How does a protein hold on to a surface that is partly oily and partly acidic? On the YolD-like protein, the target here, leucine, methionine, valine and phenylalanine side chains lay close to several glutamates. A binder had to cover the nonpolar groups without stranding the charged ones away from water or a partner.

The target sequence was: MAKAKVAKRPTRDEFELEELGNQLVDAKNEDSEILLTVWGRSEQVRGVIVNMDSRTRLVHVQDAEVLNKVPFMDIMRVDYPRD

The starting binder was a nanobody: QVQLQESGGGLVAAGGSLRLSCAASGNTDNIYRMGWYRQAPGKERELVASIHILIPPRYADSVKGRFTISRDNAKNTVYLAMASLKPEDTAVYYCAAQAASGSGRRRRRRDSYDYWGQGTQVTVSS

Computed backbone of the complex, before any changes:
């Protein structure tokens, strides 16, 4: 049986990951609406961070009635929407 | 305003173990990073271990495999389990914490912490 080849998530060093984590912390503390670029997804995850679960390392992003739980390690970039 | 209280220091023979605790109190809701630093006489304070709410723990090379940092988020308490202690681990150990300030786009140095404990002495006899 052949296994399907899976594309690898880009490697980020300690400094890059810490900076990303701090951006998410700051966004949550500000209650800012954000756009997350997520590995393996074509659409960004939009919303406000309502929780960051340190046990699972999932970031909980609320957009109206939709709650997205995004693994920290899959988050590639944090942006702030202009609209 | 966060207060940090260390405990668990003391005198131990080489090869022994200790567990340090650091309890945070006050306005702890925004604490996102805690760490342990140590300072031996005549040396600069150095990072031992740190823990971030999203990022795996980080350790100084000199303690990897011997020390373990952990956090009880419900109690805002961080622990440092120290095993296979060596005389060179003798130092005052300080707990440190960083809280989000509401000015979230300010850059902070990686080892810059707003809050520090008073320290606890760890002495490892040869």
């Amino acid at each position: 049986m052949a296994k399907a080849k899976v594309a690898k998530r880009p490697t980020r060093d300690e400094f890059e990951l810490e900076e990303l984590g701090n951006q998410l912390v700051d966004a949550k503390n500000e209650d800012s609406e954000i756009l997350l670029t997520v590995w393996g997804r074509s659409e960004q995850v939009r919303g406000v961070i309502v929780n960051m679960d340190s046990r699972t390392r999932l970031v909980h992003v609320q957009d109206a009635e939709v709650l997205n739980k995004v693994p920290f390690m899959d988050i590639m970039r944090v942006d702030y929407p202009r609209d | 305003q966060v207060q940090l209280q260390e405990s668990g220091g003391g005198l131990v023979a080489a090869g022994g173990s200790l567990r340090l605790s650091c309890a945070a109190s006050g306005n702890t809701d925004n604490i996102y990073r805690m760490g342990w630093y140590r300072q031996a006489p005549g040396k600069e304070r150095e990072l031992v271990a740190s823990i971030h709410i999203l990022i795996p723990p980080r350790y100084a090379d000199s303690v990897k495999g011997r020390f373990t940092i952990s956090r009880d988020n419900a109690k805002n308490t961080v622990y440092l389990a120290m095993a296979s202690l060596k005389p060179e681990d003798t130092a005052v150990y300080y707990c440190a914490a960083q809280a989000a300030s509401g000015s979230g786009r300010r850059r902070r140095r990686r080892d810059s912490y707003d809050y520090w404990g008073q320290g606890t002495q760890v002495t490892v006899s040869s």

Residues were numbered sequentially along each chain, not by an antibody scheme. All the structures and binding outcomes that follow came from computation, and none was measured.

In the starting model, the binder's CDR2 loop laid Ile53, Leu54 and Ile55 across a patch that included the target's Leu17, Met52, Val59 and Phe72. Around it, the binder's Arg33 and Arg110 paired with target Glu18, and its Arg58 with target Glu14. A script chose the edits, and each candidate was compared with the baseline, the best design up to that point.

## Candidate 1: position 98

Gln98→Arg, in CDR3, was predicted to bind worse. The glutamine had made no lasting contact with the target, and with arginine there the complex could not be modelled with confidence. No contact explained the loss, and the baseline stayed.

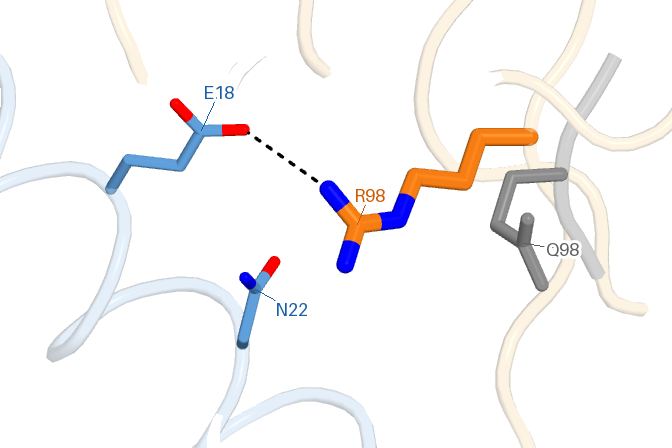
Gln98→Arg near target Glu18 and Asn22, with the old side chain in gray, the new one in orange and the target's residues in blue. Each close-up shows one of several predicted models, with close polar atoms joined by dashes; only those that persist from model to model count as bonds in the text.

## Candidate 2: position 102

Gly102→Thr left predicted binding about the same. This CDR3 glycine had only grazed the target's Asn29, and threonine grazed Asn29 and Glu30. The added side chain apparently found little to hold, and it was not kept.

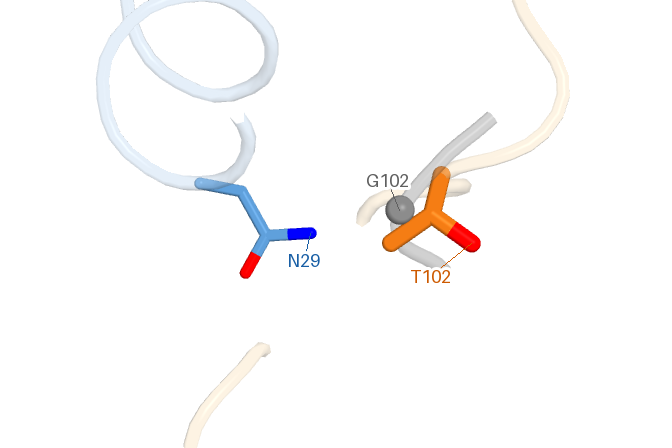
Gly102→Thr beside target Asn29.

## Candidate 3: position 53

With Ile53→Val, the candidate was predicted to bind about as well as the baseline. The shorter CDR2 side chain still lay against target Ser54 but no longer reached Met52, while the binder's Arg105 settled against target Glu30. The trade seemed even, and isoleucine remained.

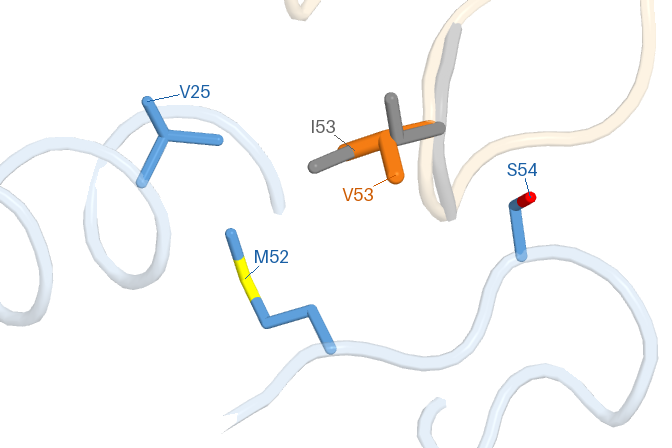
Ile53→Val with target Val25, Met52 and Ser54.

## Candidate 4: position 54

Leu54→Tyr was predicted to bind worse. Leucine had nestled among the target's Leu24, Met52, Val59 and Phe72, whereas the tyrosine candidate gave no reliable arrangement of the complex. A large, rigid ring with a polar tip was probably a poor match for that hydrophobic pocket, and the edit was dropped.

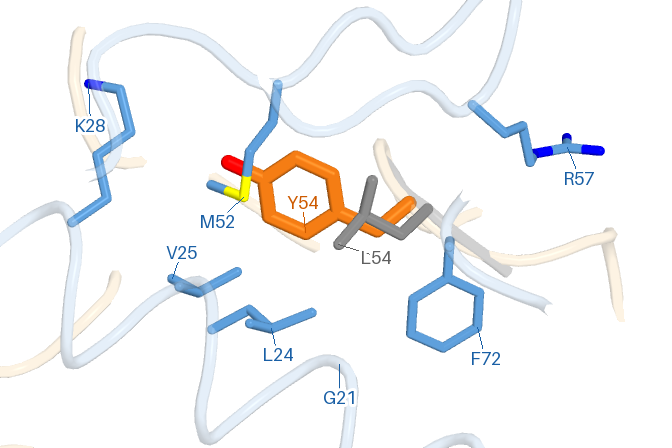
Leu54→Tyr laid onto the earlier design's pose, with target residues including Leu24, Met52 and Phe72.

## Candidate 5: position 54

Leu54→Ile made no real difference to predicted binding. Isoleucine kept the target's Met52, Val59 and Phe72 and exchanged Leu24 for Arg57. Next door, the binder's Ile55 shifted from target Leu17 toward Gly21, and its Arg110 lost the salt bridge to Glu18. The pocket seemed to accept either isomer, and the baseline kept leucine.

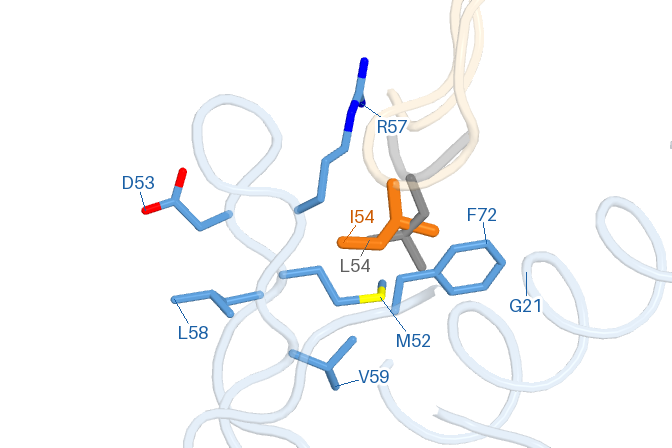
Leu54→Ile among target Met52, Arg57, Val59 and Phe72.

## Candidate 6: position 33

Arg33→Lys, in CDR1, was predicted to bind better. Lysine preserved the salt bridge to target Glu18, while the binder's Arg110 gave up its own bridge to that residue. One compact ammonium group may have suited the glutamate better than two bulky arginines, although the contacts alone did not establish this. The candidate became the baseline.

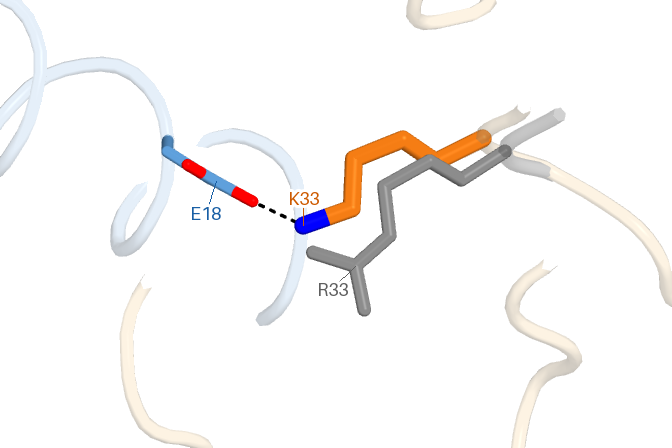
Arg33→Lys facing target Glu18.

## Candidate 7: position 55

The candidate carrying Ile55→Val was predicted to bind better. Valine kept the isoleucine's contacts with target Leu17, Glu18 and Phe72, though a backbone hydrogen bond to Arg57 was absent from this model. The binder's neighbouring Pro56 now reached target Met73, so removing one carbon may have let CDR2 sit more snugly. Val55 joined Lys33 in the baseline.

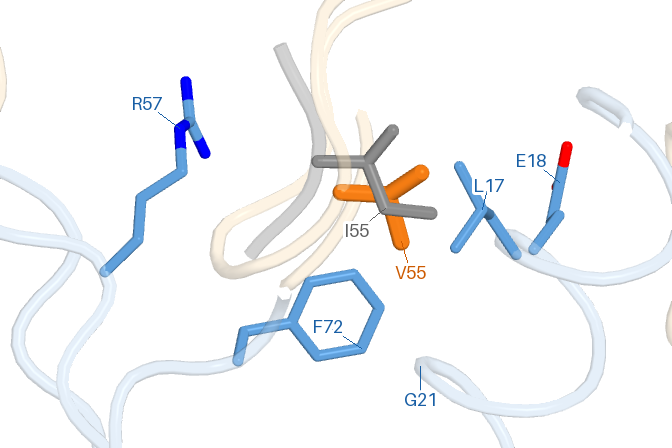
Ile55→Val with target Leu17, Glu18, Arg57 and Phe72.

## Candidate 8: positions 54 and 102

Together, Leu54→Ile + Gly102→Phe were predicted to bind better. Isoleucine again traded target Leu24 for Arg57, and this time its backbone also hydrogen-bonded to Arg57. Phenylalanine, like the glycine before it, merely brushed target Asn29. This candidate alone could not assign the gain to either edit, and both were carried forward.

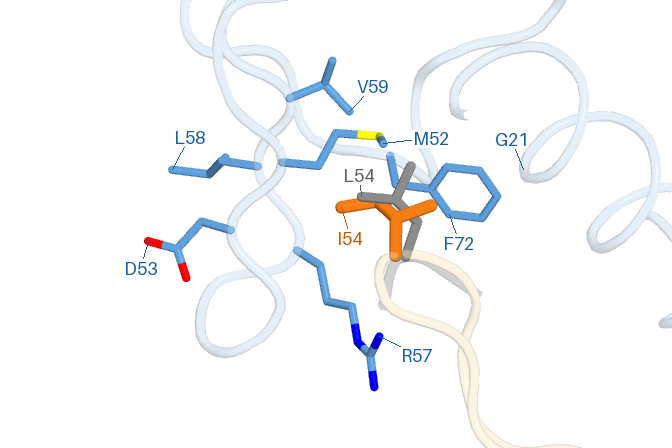
Leu54→Ile, one of the paired edits, with target Met52, Arg57, Val59 and Phe72.

## Candidate 9: position 102

After Phe102→Gly, predicted binding was essentially unchanged. The faint touch on target Asn29 disappeared, as did the backbone bond from the binder's Ile54 to target Arg57, so neither looked essential. This pointed to Ile54 as the likelier source of the previous gain, perhaps because it fitted better once Lys33 and Val55 were present. The baseline retained Phe102.

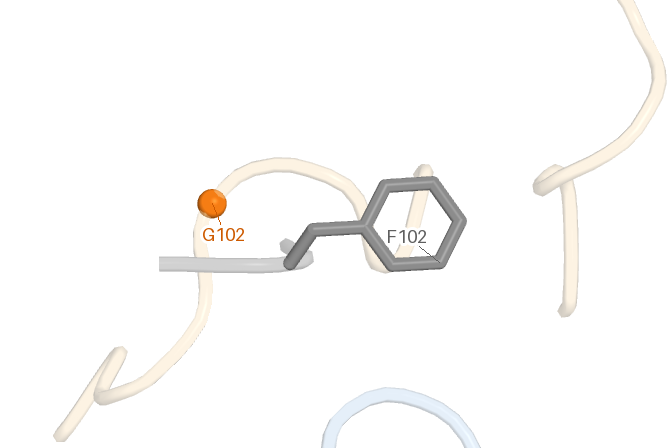
Phe102→Gly, with the old binder laid onto the new pose and no target residue close enough to draw.

## Candidate 10: positions 54 and 98

Ile54→Leu + Gln98→Arg gave a candidate predicted to bind worse. Leucine regained target Leu24 and kept the backbone bond to Arg57, while the new arginine only skimmed Asn22. The binder's Tyr32, Lys33 and Gly104 picked up contacts with target Asn22, Glu18 and Glu30, respectively, but its Pro56 left Phe72. The two edits could not be separated here, and neither was kept.

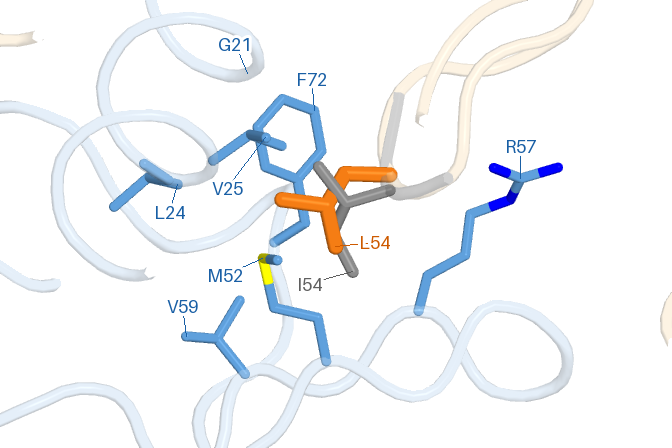
Ile54→Leu, one of the paired edits, with target Leu24, Met52, Val59 and Phe72.

## Candidate 11: position 98

On its own, Gln98→Arg was predicted to bind worse than the baseline. Where glutamine had stayed clear of the target, arginine just reached Asn22 and formed no salt bridge, and the binder's Lys33 pressed against target Glu18. An unpaired charge in an already basic binder may have been the cost. The edit was discarded, and it could have accounted for the previous loss as well.

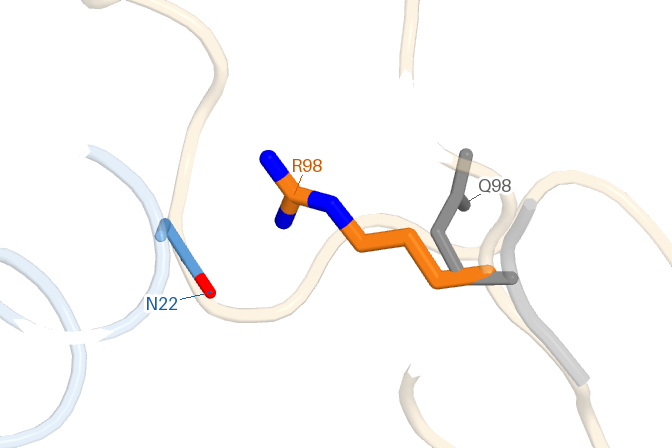
Gln98→Arg near target Asn22.

## Candidate 12: position 32

Tyr32→Lys was predicted to bind far worse. The CDR1 tyrosine had rested on target Val25. Lysine still touched that valine, and added contact with Asn22 and a salt bridge to Asp26, while the binder's Lys33 leaned on Glu18. These additions did not explain so large a loss, but a flexible, charged chain plausibly covered the valine less well than a broad ring. Tyrosine stayed.

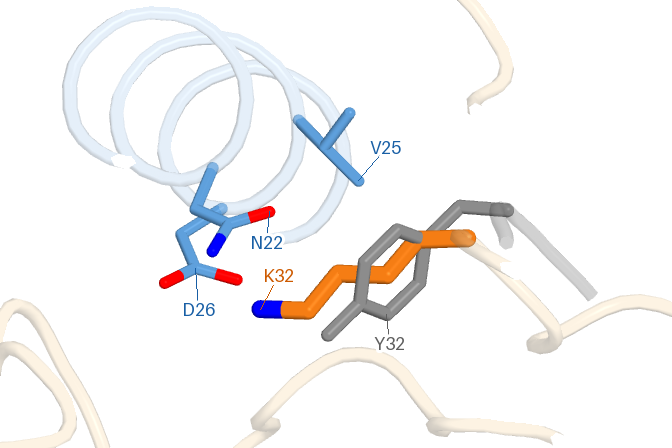
Tyr32→Lys with target Asn22, Val25 and Asp26.

## Candidate 13: position 99

Ala99→Val was predicted to bind neither better nor worse. Neither side chain made a persistent contact from this CDR3 position, so the extra nonpolar bulk presumably had no target surface to cover. The baseline was unchanged.

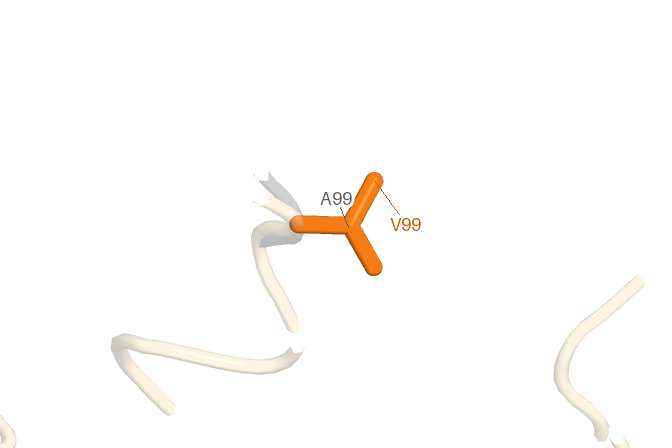
Ala99→Val, with no target residue close enough to draw.

## Candidate 14: position 108

Predicted binding held steady with Arg108→Gln. The CDR3 arginine had made only fleeting contact with target Asn22 and Asp26, and glutamine made none that lasted. A charge that merely hovered near an acid apparently contributed little. The edit was not taken up.

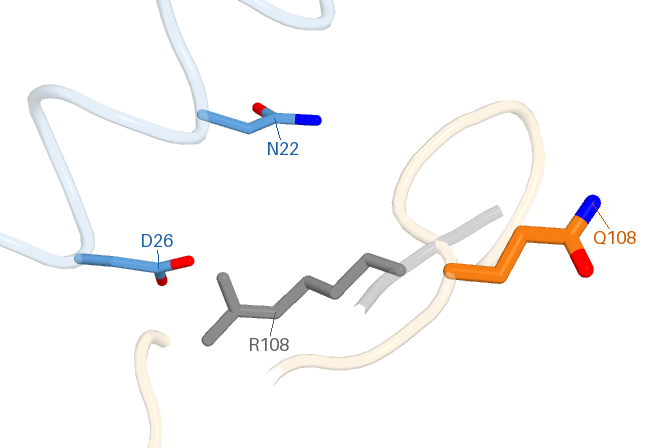
Arg108→Gln near target Asn22 and Asp26.

## Candidate 15: position 32

With Tyr32→Arg, the binder was predicted to bind worse, though the drop was smaller than with lysine. Arginine likewise kept target Val25, reached Asn22 and bridged to Asp26, and the binder's Lys33 again pressed on Glu18. Its flat guanidinium group may have imitated the ring in part, but not well enough to displace the baseline.

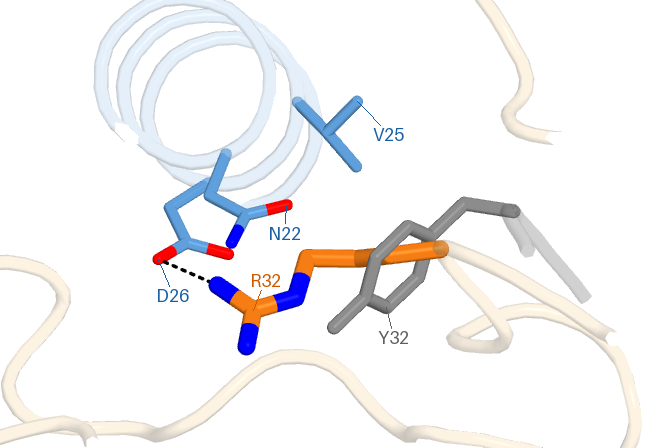
Tyr32→Arg with target Asn22, Val25 and Asp26.

## Candidate 16: position 101

Ser101→Thr was predicted to bind much as the baseline did. The CDR3 serine had hydrogen-bonded through its backbone to target Asn29, whereas threonine made only glancing contact. A bond at this edge of the site was probably worth little, since water could replace it. Serine remained.

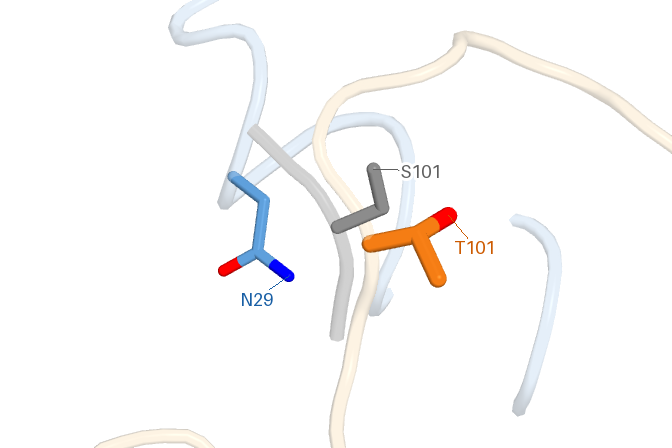
Ser101→Thr beside target Asn29.

## Candidate 17: position 32

The Tyr32→His candidate was predicted to bind worse. Histidine stayed on target Val25 and added a hydrogen bond to Asn22, and the binder's Lys33 once more leaned on Glu18. Because histidine is usually neutral, charge alone seemed unlikely to explain the losses at this position. Every replacement had offered less nonpolar ring surface than tyrosine, which the baseline kept.

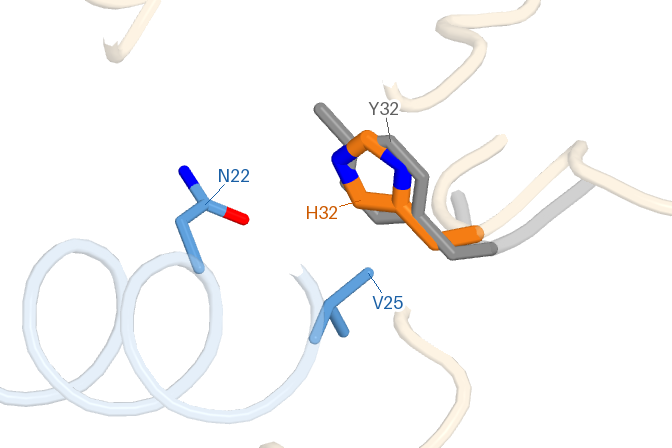
Tyr32→His with target Asn22 and Val25.

## Candidate 18: positions 101 and 102

Ser101→Leu + Phe102→Thr produced no appreciable change in predicted binding. Leucine swapped the backbone bond to target Asn29 for a light touch, and threonine lost the phenylalanine's slight contact with that residue. This stretch of CDR3 seemed indifferent to quite different side chains, and neither edit was adopted.

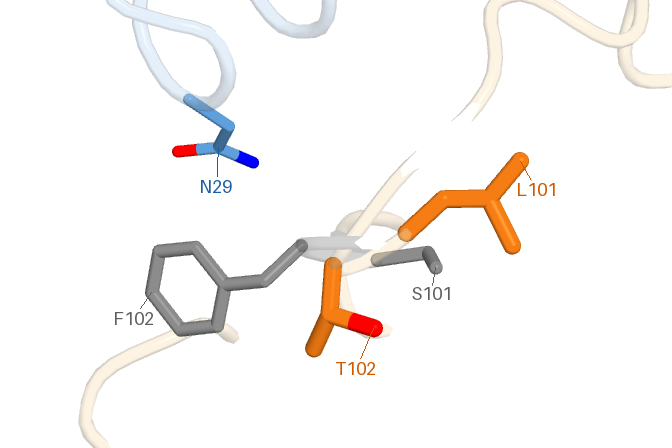
Ser101→Leu + Phe102→Thr near target Asn29.

## Candidate 19: position 110

With Arg110→Ser, the candidate was predicted to bind about equally well. The CDR3 arginine had lain against target Phe15, while serine only brushed Glu18. The backbone bonds from the binder's Ile54 and Val55 to target Arg57 also disappeared. None of these contacts appeared decisive, and the baseline stood.

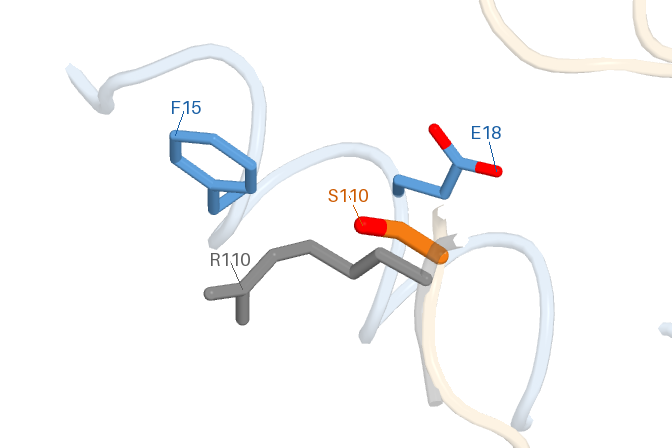
Arg110→Ser with target Phe15 and Glu18.

## What the target favored

The best design overall was candidate 8, which carried Arg33→Lys + Leu54→Ile + Ile55→Val + Gly102→Phe. It was predicted to bind far better than the starting nanobody, with moderate confidence in the modelled interface.

Its sequence was: QVQLQESGGGLVAAGGSLRLSCAASGNTDNIYKMGWYRQAPGKERELVASIHIIVPPRYADSVKGRFTISRDNAKNTVYLAMASLKPEDTAVYYCAAQAASFSGRRRRRRDSYDYWGQGTQVTVSS

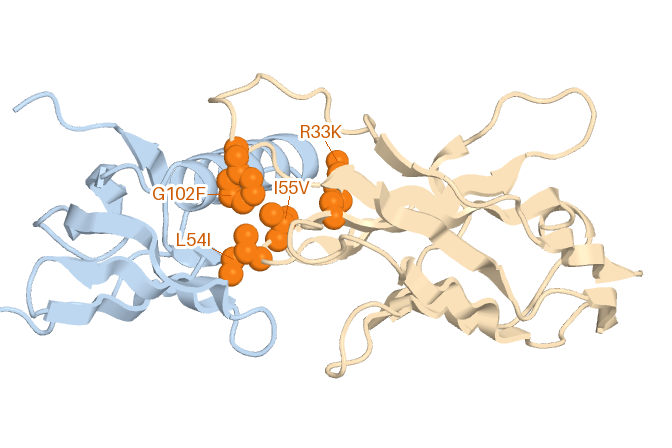
The whole final complex, with the target in pale blue, the binder in pale orange and the side chains that differ from the start as orange spheres.

The predictions favored compact hydrophobic side chains in CDR2. The binder's Ile54 sat among target Met52, Arg57, Val59 and Phe72, and its Val55 covered Leu17, Glu18 and Phe72. On either side, its Ile53 met target Val25 and Met52, and its Pro56 met Phe72 and Met73. The binder's His52 lay over target Gly21 and hydrogen-bonded to Asn22, though it was never varied.

Beside that core, the models preferred tyrosine at binder position 32, over target Val25, and lysine at position 33, paired with target Glu18. The binder's Arg58 bridged to target Glu14 and Glu18, and its framework Lys64 to Glu14, but these too went untested. CDR3 positions 99, 101, 102, 108 and 110 tolerated the edits tried and seemed to carry little of the interface.

The predictions argued against tyrosine in the pocket at binder position 54, arginine at 98, and lysine, arginine or histidine at 32, even where these added a salt bridge or hydrogen bond. On this acidic target, they favored a close nonpolar fit and a few well-placed positive charges over simply adding more.